How does an antibody grip a surface where acidic and amide side chains lie among valines, threonines and prolines? Polar groups that give up water need new partners, while nonpolar patches need a close fit. This site on an IPT/TIG domain-containing protein from a marine sediment metagenome makes both demands.

Target: MAYTEITVQSPTIAGVIPTNAAATLSDGNRFINTGREFVMITNNGTVNPVVVTIPTPQTINNLTIQDPTVSVAKDGIIKIIGPFPPSIYNNPVGGTDENEVYVEYDQATDVLISVFRV

Starting antibody Fv: VH: QVQLVQSGAEVKKPGASVKVSCRASGYTFFYKVMSWVRQAPGQGLEWMGWIFASKGETDYSQKLQGRVTMTTDTSTNTVYMELRTLQSDDTAVYYCARGFSAYIGGGYGYNFEVWGQGTTVTVSS VL: DVVMTQSPLSLPVTLGQPASISCRSSQSLEYEDGQIYLNWFQQGPGQSPRRLIYKASNRDSGVPDRFSGSGSGTDFTLKISRVEAEDVGVYYCMQSLQNPPTFGGGTKVEIK

This is the structural model for those sequences.
Amino acid sequence: MAYTEITVQSPTIAGVIPTNAAATLSDGNRFINTGREFVMITNNGTVNPVVVTIPTPQTINNLTIQDPTVSVAKDGIIKIIGPFPPSIYNNPVGGTDENEVYVEYDQATDVLISVFRV
Amino acid sequence: QVQLVQSGAEVKKPGASVKVSCRASGYTFFYKVMSWVRQAPGQGLEWMGWIFASKGETDYSQKLQGRVTMTTDTSTNTVYMELRTLQSDDTAVYYCARGFSAYIGGGYGYNFEVWGQGTTVTVSS
Amino acid sequence: DVVMTQSPLSLPVTLGQPASISCRSSQSLEYEDGQIYLNWFQQGPGQSPRRLIYKASNRDSGVPDRFSGSGSGTDFTLKISRVEAEDVGVYYCMQSLQNPPTFGGGTKVEIK
């Protein structure tokens, strides 16, 4: 219940108008990841950048990986984030929301997300 | 709705230990940092430490290092804070607080957007 | 540790009048991402703290617009444009840039 799913879209030669969803705070958004996806974050807020965090639940040689943090500037700025290697970003097989990636925000007011696969 | 519900008040003698629970509902705490903050009677707020369940990481205030342990139970969405070797100046209200889970300045999630109701711990002889 | 200094320690105000609380940090709270990691909390009598302001100037959801935060670098201000009875309590600033996070000593707002 904590993360709201985002449908992955595919670009075409004719072009695709992105289907945006509202970013959510409790707890964020999620999408199915194969390693070919990227995220578009649009900050339509007028006050501050939004800080986006993408959890890295996997380990490498029993070492944890620091979650990347991305700042998206205010006033309609769009930032594209990705790709997401599944061996680092995917939720574990057999667990909650397996084979999905979580996206988290420090604020969600006027913040939009869409996800694409190439 | 996001809520943090803490265990009830405790009365302890000096030298004992206390373990306070903080149960999260309305979200999955595994990918969020949980902090503990205490407040002695008539005093300000004092950060005690944080735990990040997904990373298996903790950080404790230098003052409390060696006496505090934070643990989780992911099956029940519960964080525990245990304080050992209690002294009278550990009498306080103990709060859990959830923060945003960005790594900034050598730590996580300090903006404490959601707080528990508090657990009063009284240490008296 | 970053030292957070609040003033005044006690702030008696008349209902409907403005209030202003100052907070100073021993180091800049501006981070390389262009953001300011300064927060304000309100604690009513017998209650848990409640976040009012994050990133120096952003009001949390449900916080009345009579509360505003401002400042940069090391100097920060929380303003209440018209104090209401429900605003009684202790206000804390907190920096969340440097580990460990540190709180100011608090400012008690009370109706005179």

The structures and binding effects here, however plausible, are computed rather than measured. Each mutant is made from and compared with the template, the best design so far. Antibody residues are marked heavy or light, and unmarked ones are the target's. Numbering is sequential along each chain.

Problem: Does glutamate in place of heavy Tyr31 enhance binding?

Solution: No, predicted binding falls sharply. This CDR-H1 tyrosine rests against the target's Pro55, Pro57 and Tyr102 and hydrogen-bonds to Asn91. The mutant cannot be placed reliably, probably because a carboxylate is a poor substitute for a ring on this largely nonpolar patch.

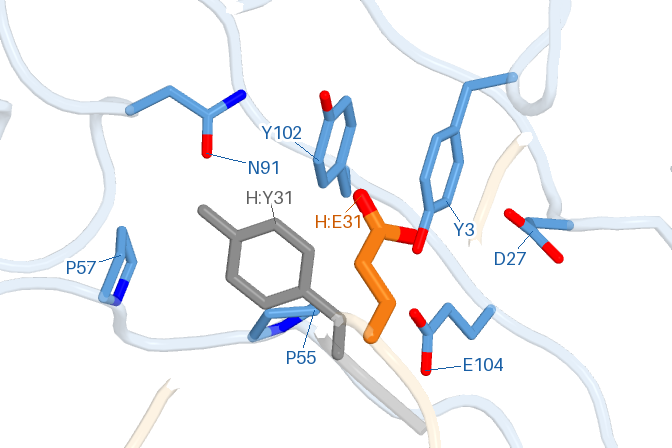
Glutamate (orange) in place of heavy Tyr31 (gray), overlaid on the template's pose, with target Pro55, Pro57, Asn91 and Tyr102 (blue). These views use one predicted model apiece and draw its polar contacts as dashes; the text counts only contacts that most of the models share.

Problem: Is tryptophan in place of heavy Phe100 tolerated without loss of affinity?

Solution: No, predicted affinity drops. The CDR-H3 phenylalanine lies across Val51, Thr53, Glu104, Tyr105 and Asp106. Tryptophan yields no dependable binding geometry, suggesting that its larger ring system does not fit.

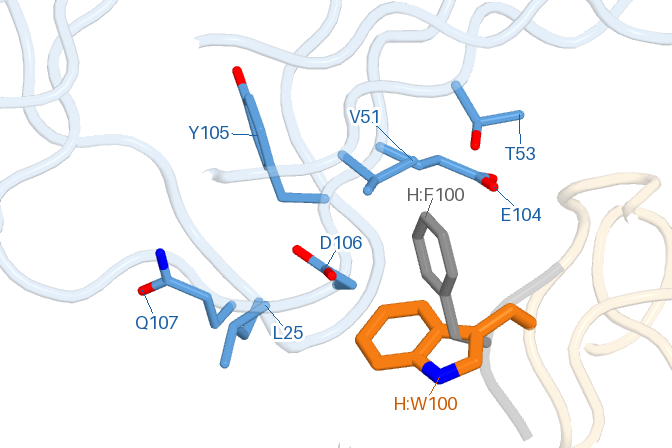
Tryptophan in place of heavy Phe100, with target Val51, Thr53, Glu104, Tyr105 and Asp106.

Problem: Where does asparagine in place of heavy Tyr108 land relative to the template?

Solution: Far below it in predicted binding. This CDR-H3 tyrosine only grazes Gln66, yet the mutant's docking becomes uncertain. The contacts do not explain this, though the ring may support the loop.

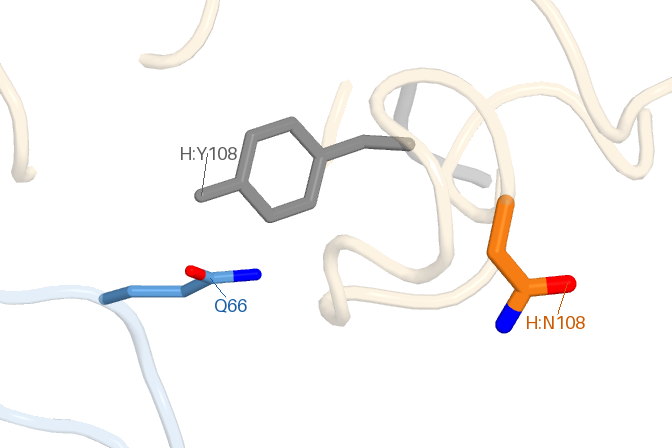
Asparagine in place of heavy Tyr108, with target Gln66.

Problem: Does the mutant with tyrosine in place of heavy Phe52 lose affinity?

Solution: No, it gains predicted affinity and becomes the template. In CDR-H2, phenylalanine scarcely reaches Asp67, whereas tyrosine presses against it and forms a hydrogen bond. The added hydroxyl likely gives that carboxylate a useful partner. Heavy Tyr108 also settles against Asp67, and heavy Glu57 against Thr64.

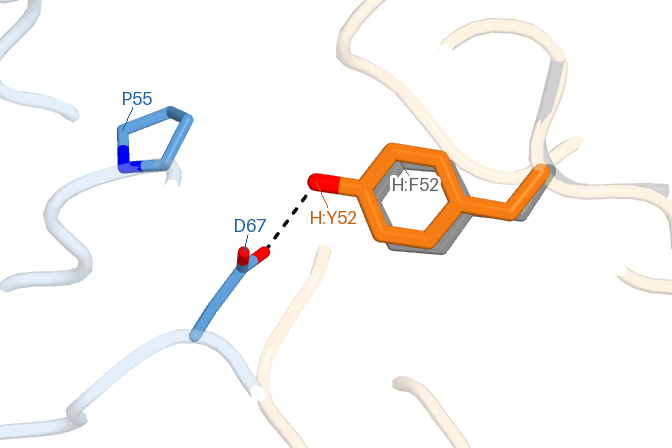
Tyrosine in place of heavy Phe52, with target Pro55 and Asp67.

Problem: How does the mutant with glycine in place of heavy Ala102 bind compared with the template?

Solution: Much more weakly, by prediction. The CDR-H3 alanine only brushes Val51, Thr53 and Thr69, but with glycine no convincing complex emerges. Removing the methyl group may leave a gap or make the loop too flexible.

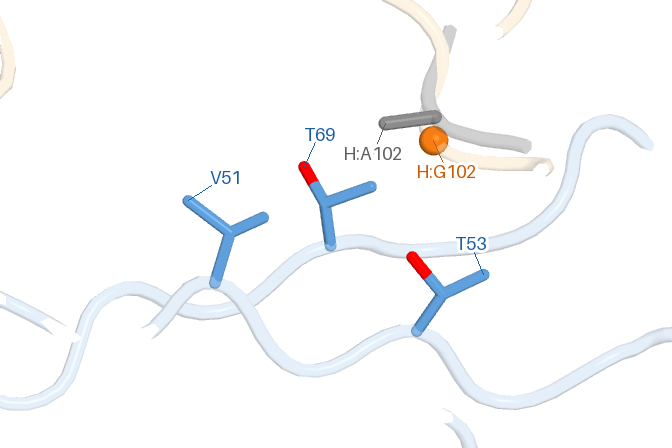
Glycine in place of heavy Ala102, with target Val51, Thr53 and Thr69.

Problem: With phenylalanine in place of heavy Gly107, is binding stronger or weaker?

Solution: Neither; predicted binding is about equal, so glycine stays. Neither residue contacts the target steadily from this CDR-H3 position. Elsewhere, heavy Tyr103 gains a backbone hydrogen bond to Thr69, while heavy Glu57 loses its packing against Thr64.

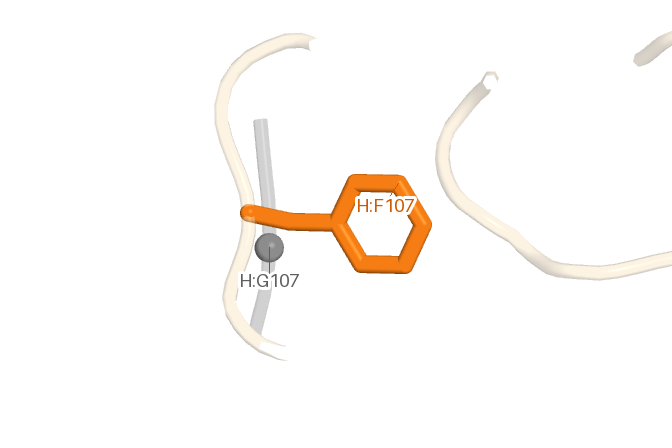
Phenylalanine in place of heavy Gly107, with no target residue near enough to draw.

Problem: Does leucine in place of heavy Glu57 enhance binding?

Solution: No, computed binding is essentially unaltered, and the template stands. The CDR-H2 glutamate lies against Thr64 and hydrogen-bonds to it, while leucine hardly meets it. A hydrogen bond from heavy Thr28 to Asp27 also goes. These contacts appear dispensable.

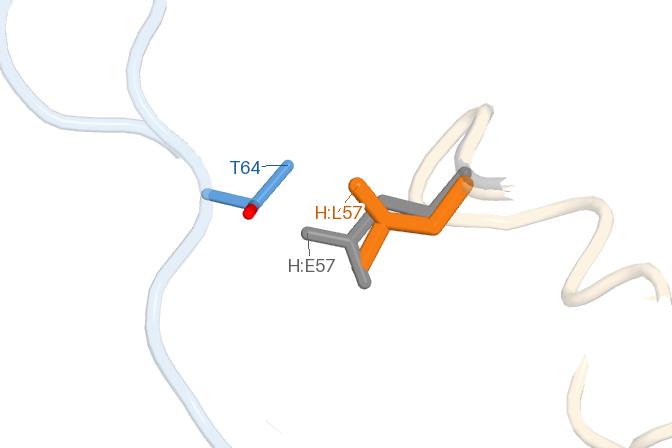
Leucine in place of heavy Glu57, with target Thr64.

Problem: Is lysine in place of heavy Tyr52 tolerated without loss of affinity?

Solution: No, modelled affinity declines. Lysine trades the tyrosine's hydrogen bond and packing for a salt bridge to the same Asp67. Heavy Tyr108 stops packing there, and heavy Ser101 loses its backbone hydrogen bond to Thr53. Opposite charge apparently cannot make up for the ring's fit.

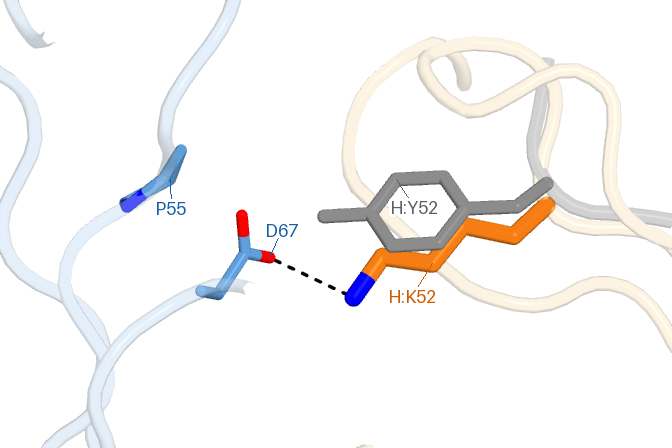
Lysine in place of heavy Tyr52, with target Pro55 and Asp67.

Problem: Where does valine in place of heavy Ser101 land relative to the template?

Solution: Below it in predicted binding. The backbone hydrogen bond from this CDR-H3 position to Thr53 survives, and heavy Arg98 gains a salt bridge to Asp27. However, heavy Thr28 loses a hydrogen bond to Asp27, and heavy Glu57 and heavy Tyr108 lose their packing against Thr64 and Asp67, respectively. Valine's branch may displace its neighbours.

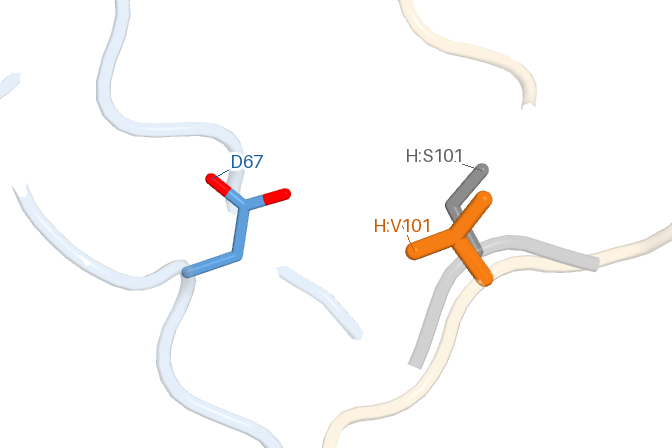
Valine in place of heavy Ser101, with target Asp67.

Problem: Does the mutant with glutamine in place of heavy Tyr103 lose affinity?

Solution: Yes, a loss is predicted. In CDR-H3, a ring lying against Gln66 gives way to a hydrogen bond with it. Heavy Arg98 and heavy Ser101 gain polar contacts, but heavy Thr28 loses one, and heavy Tyr52 and heavy Glu57 lose packing. The new bonds seem not to repay the looser fit.

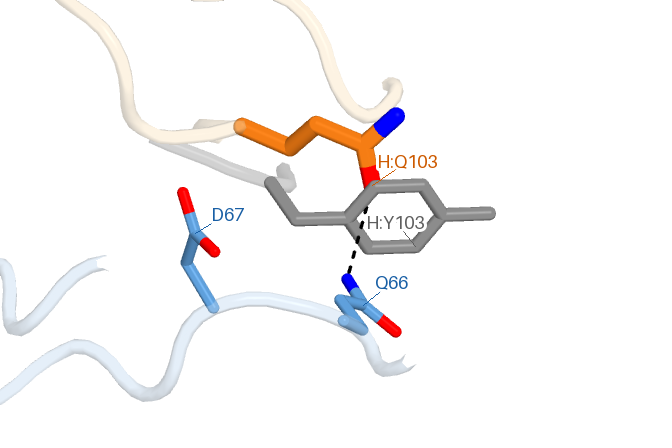
Glutamine in place of heavy Tyr103, with target Gln66 and Asp67.

Problem: How does the mutant with threonine in place of heavy Phe30 bind compared with the template?

Solution: It is predicted to bind more tightly, and the edit is kept. Neither residue holds a lasting target contact from this CDR-H1 position. Heavy Tyr103 gains a backbone hydrogen bond to Thr69, while heavy Lys32 releases the Asp27 backbone and heavy Glu57 releases Thr64. These shifts offer no clear explanation, and the benefit is probably indirect.

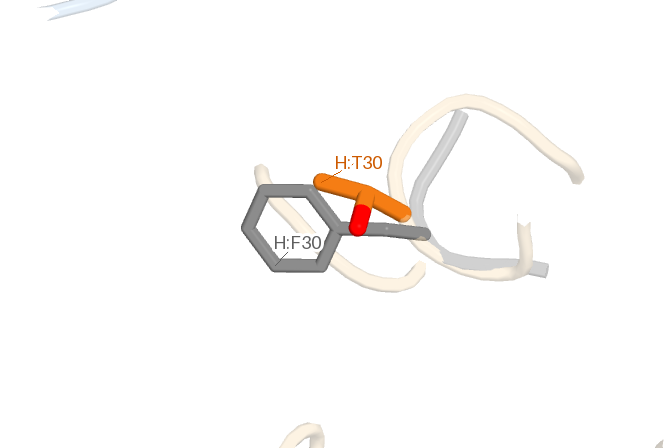
Threonine in place of heavy Phe30, with no target residue near enough to draw.

Problem: With arginine in place of heavy Ser101, is binding stronger or weaker?

Solution: Far weaker, as modelled. Arginine keeps the backbone hydrogen bond to Thr53 and adds a salt bridge to Asp67. Yet heavy Lys32 loses its hydrogen bond to Tyr3 and salt bridge to Asp27, and heavy Tyr110 its hydrogen bond to Asp106. As with valine, extra bulk here seems to unsettle the wider interface.

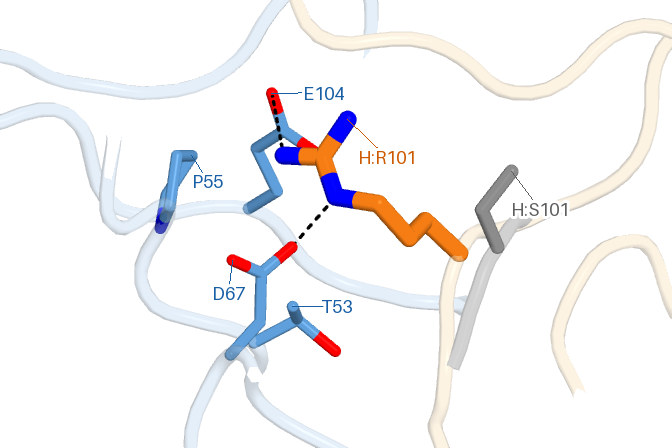
Arginine in place of heavy Ser101, with target Thr53, Pro55, Asp67 and Glu104.

Problem: Does asparagine in place of light Gln35 enhance binding?

Solution: Yes, it enhances predicted binding, and this mutant becomes the template. Both CDR-L1 residues sit against Pro49, but asparagine also hydrogen-bonds to its backbone. The shorter side chain likely positions the amide better. The gain comes although heavy Ser101 loses its bond to Thr53 and light Lys55 its packing against Asn48.

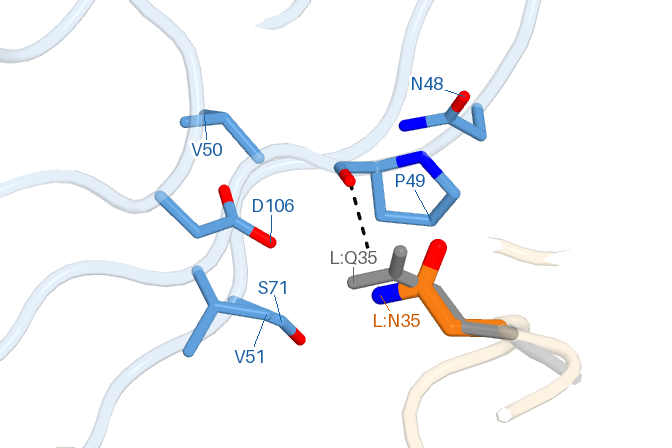
Asparagine in place of light Gln35, with target Asn48, Pro49, Val50 and Val51.

Problem: Is tryptophan in place of light Lys55 tolerated without loss of affinity?

Solution: No, expected affinity falls steeply. This CDR-L2 lysine forms a salt bridge with Asp106 and hydrogen bonds to Gln107 and the Pro49 backbone. The mutant has no trustworthy bound arrangement, presumably because a bulky neutral ring cannot serve these partners.

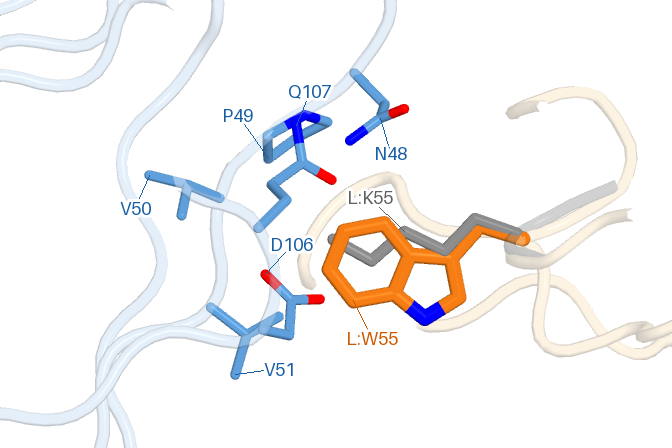
Tryptophan in place of light Lys55, overlaid on the template's pose, with target Pro49, Asp106 and Gln107.

Problem: Where does phenylalanine in place of heavy Gly107 land relative to the current template?

Solution: On par in predicted binding, so glycine again stays. The position still has no steady target partner with either residue. Heavy Glu57 regains its hydrogen bond to Thr64 without evident benefit.

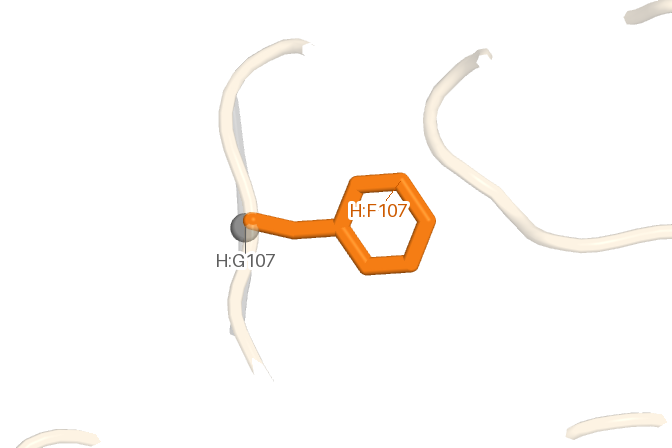
Phenylalanine in place of heavy Gly107, with no target residue within drawing range.

Problem: Does the mutant with tyrosine in place of light Asn58 lose affinity?

Solution: No, computed affinity is roughly preserved, though the edit is not adopted. The CDR-L2 asparagine hydrogen-bonds to Asn48, whereas tyrosine leans on Val47, Asn48 and Gln107. Light Asp33 and light Tyr54 add hydrogen bonds to Ser71 and Asp106, respectively. The exchange appears even.

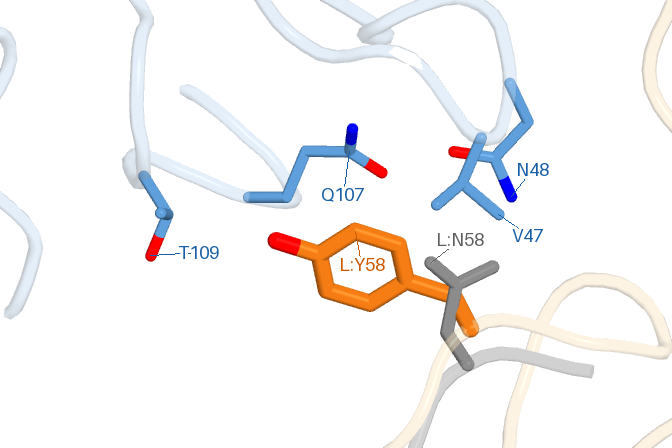
Tyrosine in place of light Asn58, with target Val47, Asn48 and Gln107.

Problem: How does the mutant with glutamate in place of heavy Tyr52 bind compared with the template?

Solution: It is expected to bind more weakly, so tyrosine stays. The hydrogen bond and packing with Asp67 vanish, and glutamate finds no stable contact, plausibly because the carboxylates repel. Heavy Tyr108 also lets go of Asp67, and heavy Phe100 of Thr53.

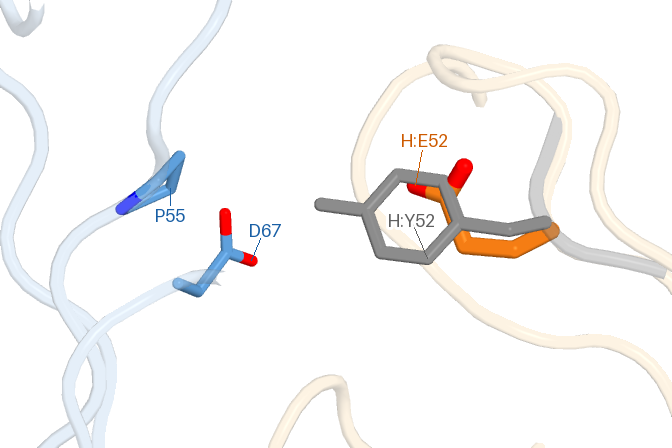
Glutamate in place of heavy Tyr52, with target Pro55 and Asp67.

The best design carries tyrosine in place of heavy Phe52, threonine in place of heavy Phe30 and asparagine in place of light Gln35. It is predicted to bind far better than the starting antibody, with a confidently modelled interface.

Final design: VH: QVQLVQSGAEVKKPGASVKVSCRASGYTFTYKVMSWVRQAPGQGLEWMGWIYASKGETDYSQKLQGRVTMTTDTSTNTVYMELRTLQSDDTAVYYCARGFSAYIGGGYGYNFEVWGQGTTVTVSS VL: DVVMTQSPLSLPVTLGQPASISCRSSQSLEYEDGNIYLNWFQQGPGQSPRRLIYKASNRDSGVPDRFSGSGSGTDFTLKISRVEAEDVGVYYCMQSLQNPPTFGGGTKVEIK

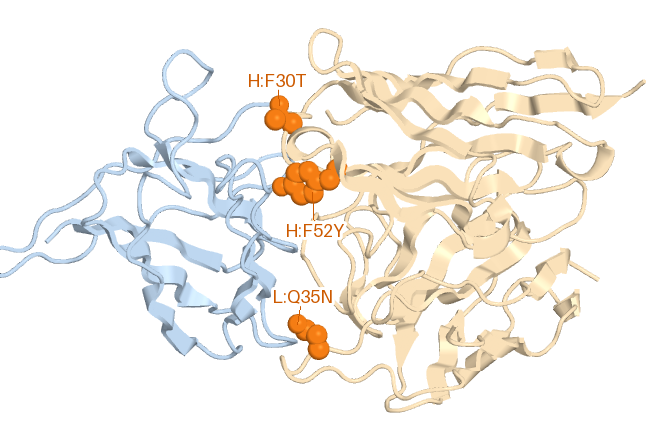
The final complex, with the target pale blue, the antibody pale orange and the edited side chains as orange spheres.

Against this target, the predictions favor fitted aromatic rings: heavy Tyr31 over Pro55, Pro57 and Tyr102, heavy Phe100 across the strands bearing Val51 and Tyr105, and heavy Tyr103 against Gln66. At Asp67 they favor tyrosines that both pack and hydrogen-bond, heavy Tyr52 and heavy Tyr108.

They also favor well-placed polar partners, with light Lys55 at Asp106 and the short amide of light Asn35 at the Pro49 backbone. In the model, heavy Lys32 pairs with Asp27 and Glu104, and heavy Lys55 with Asp67, though no mutant tests either. Small residues suit heavy positions 101 and 102, namely serine and alanine, and threonine outdoes phenylalanine at heavy position 30. Heavy positions 57 and 107 and light position 58 tolerate the edits tried.

The predictions disfavor replacing the interface tyrosines with nonaromatic residues, enlarging heavy Phe100 or heavy Ser101, trimming heavy Ala102 to glycine, and exchanging light Lys55 for a bulky ring. Nor do they reward charge matching alone: both mutants that add a salt bridge to Asp67 lose other contacts and are predicted to bind more weakly.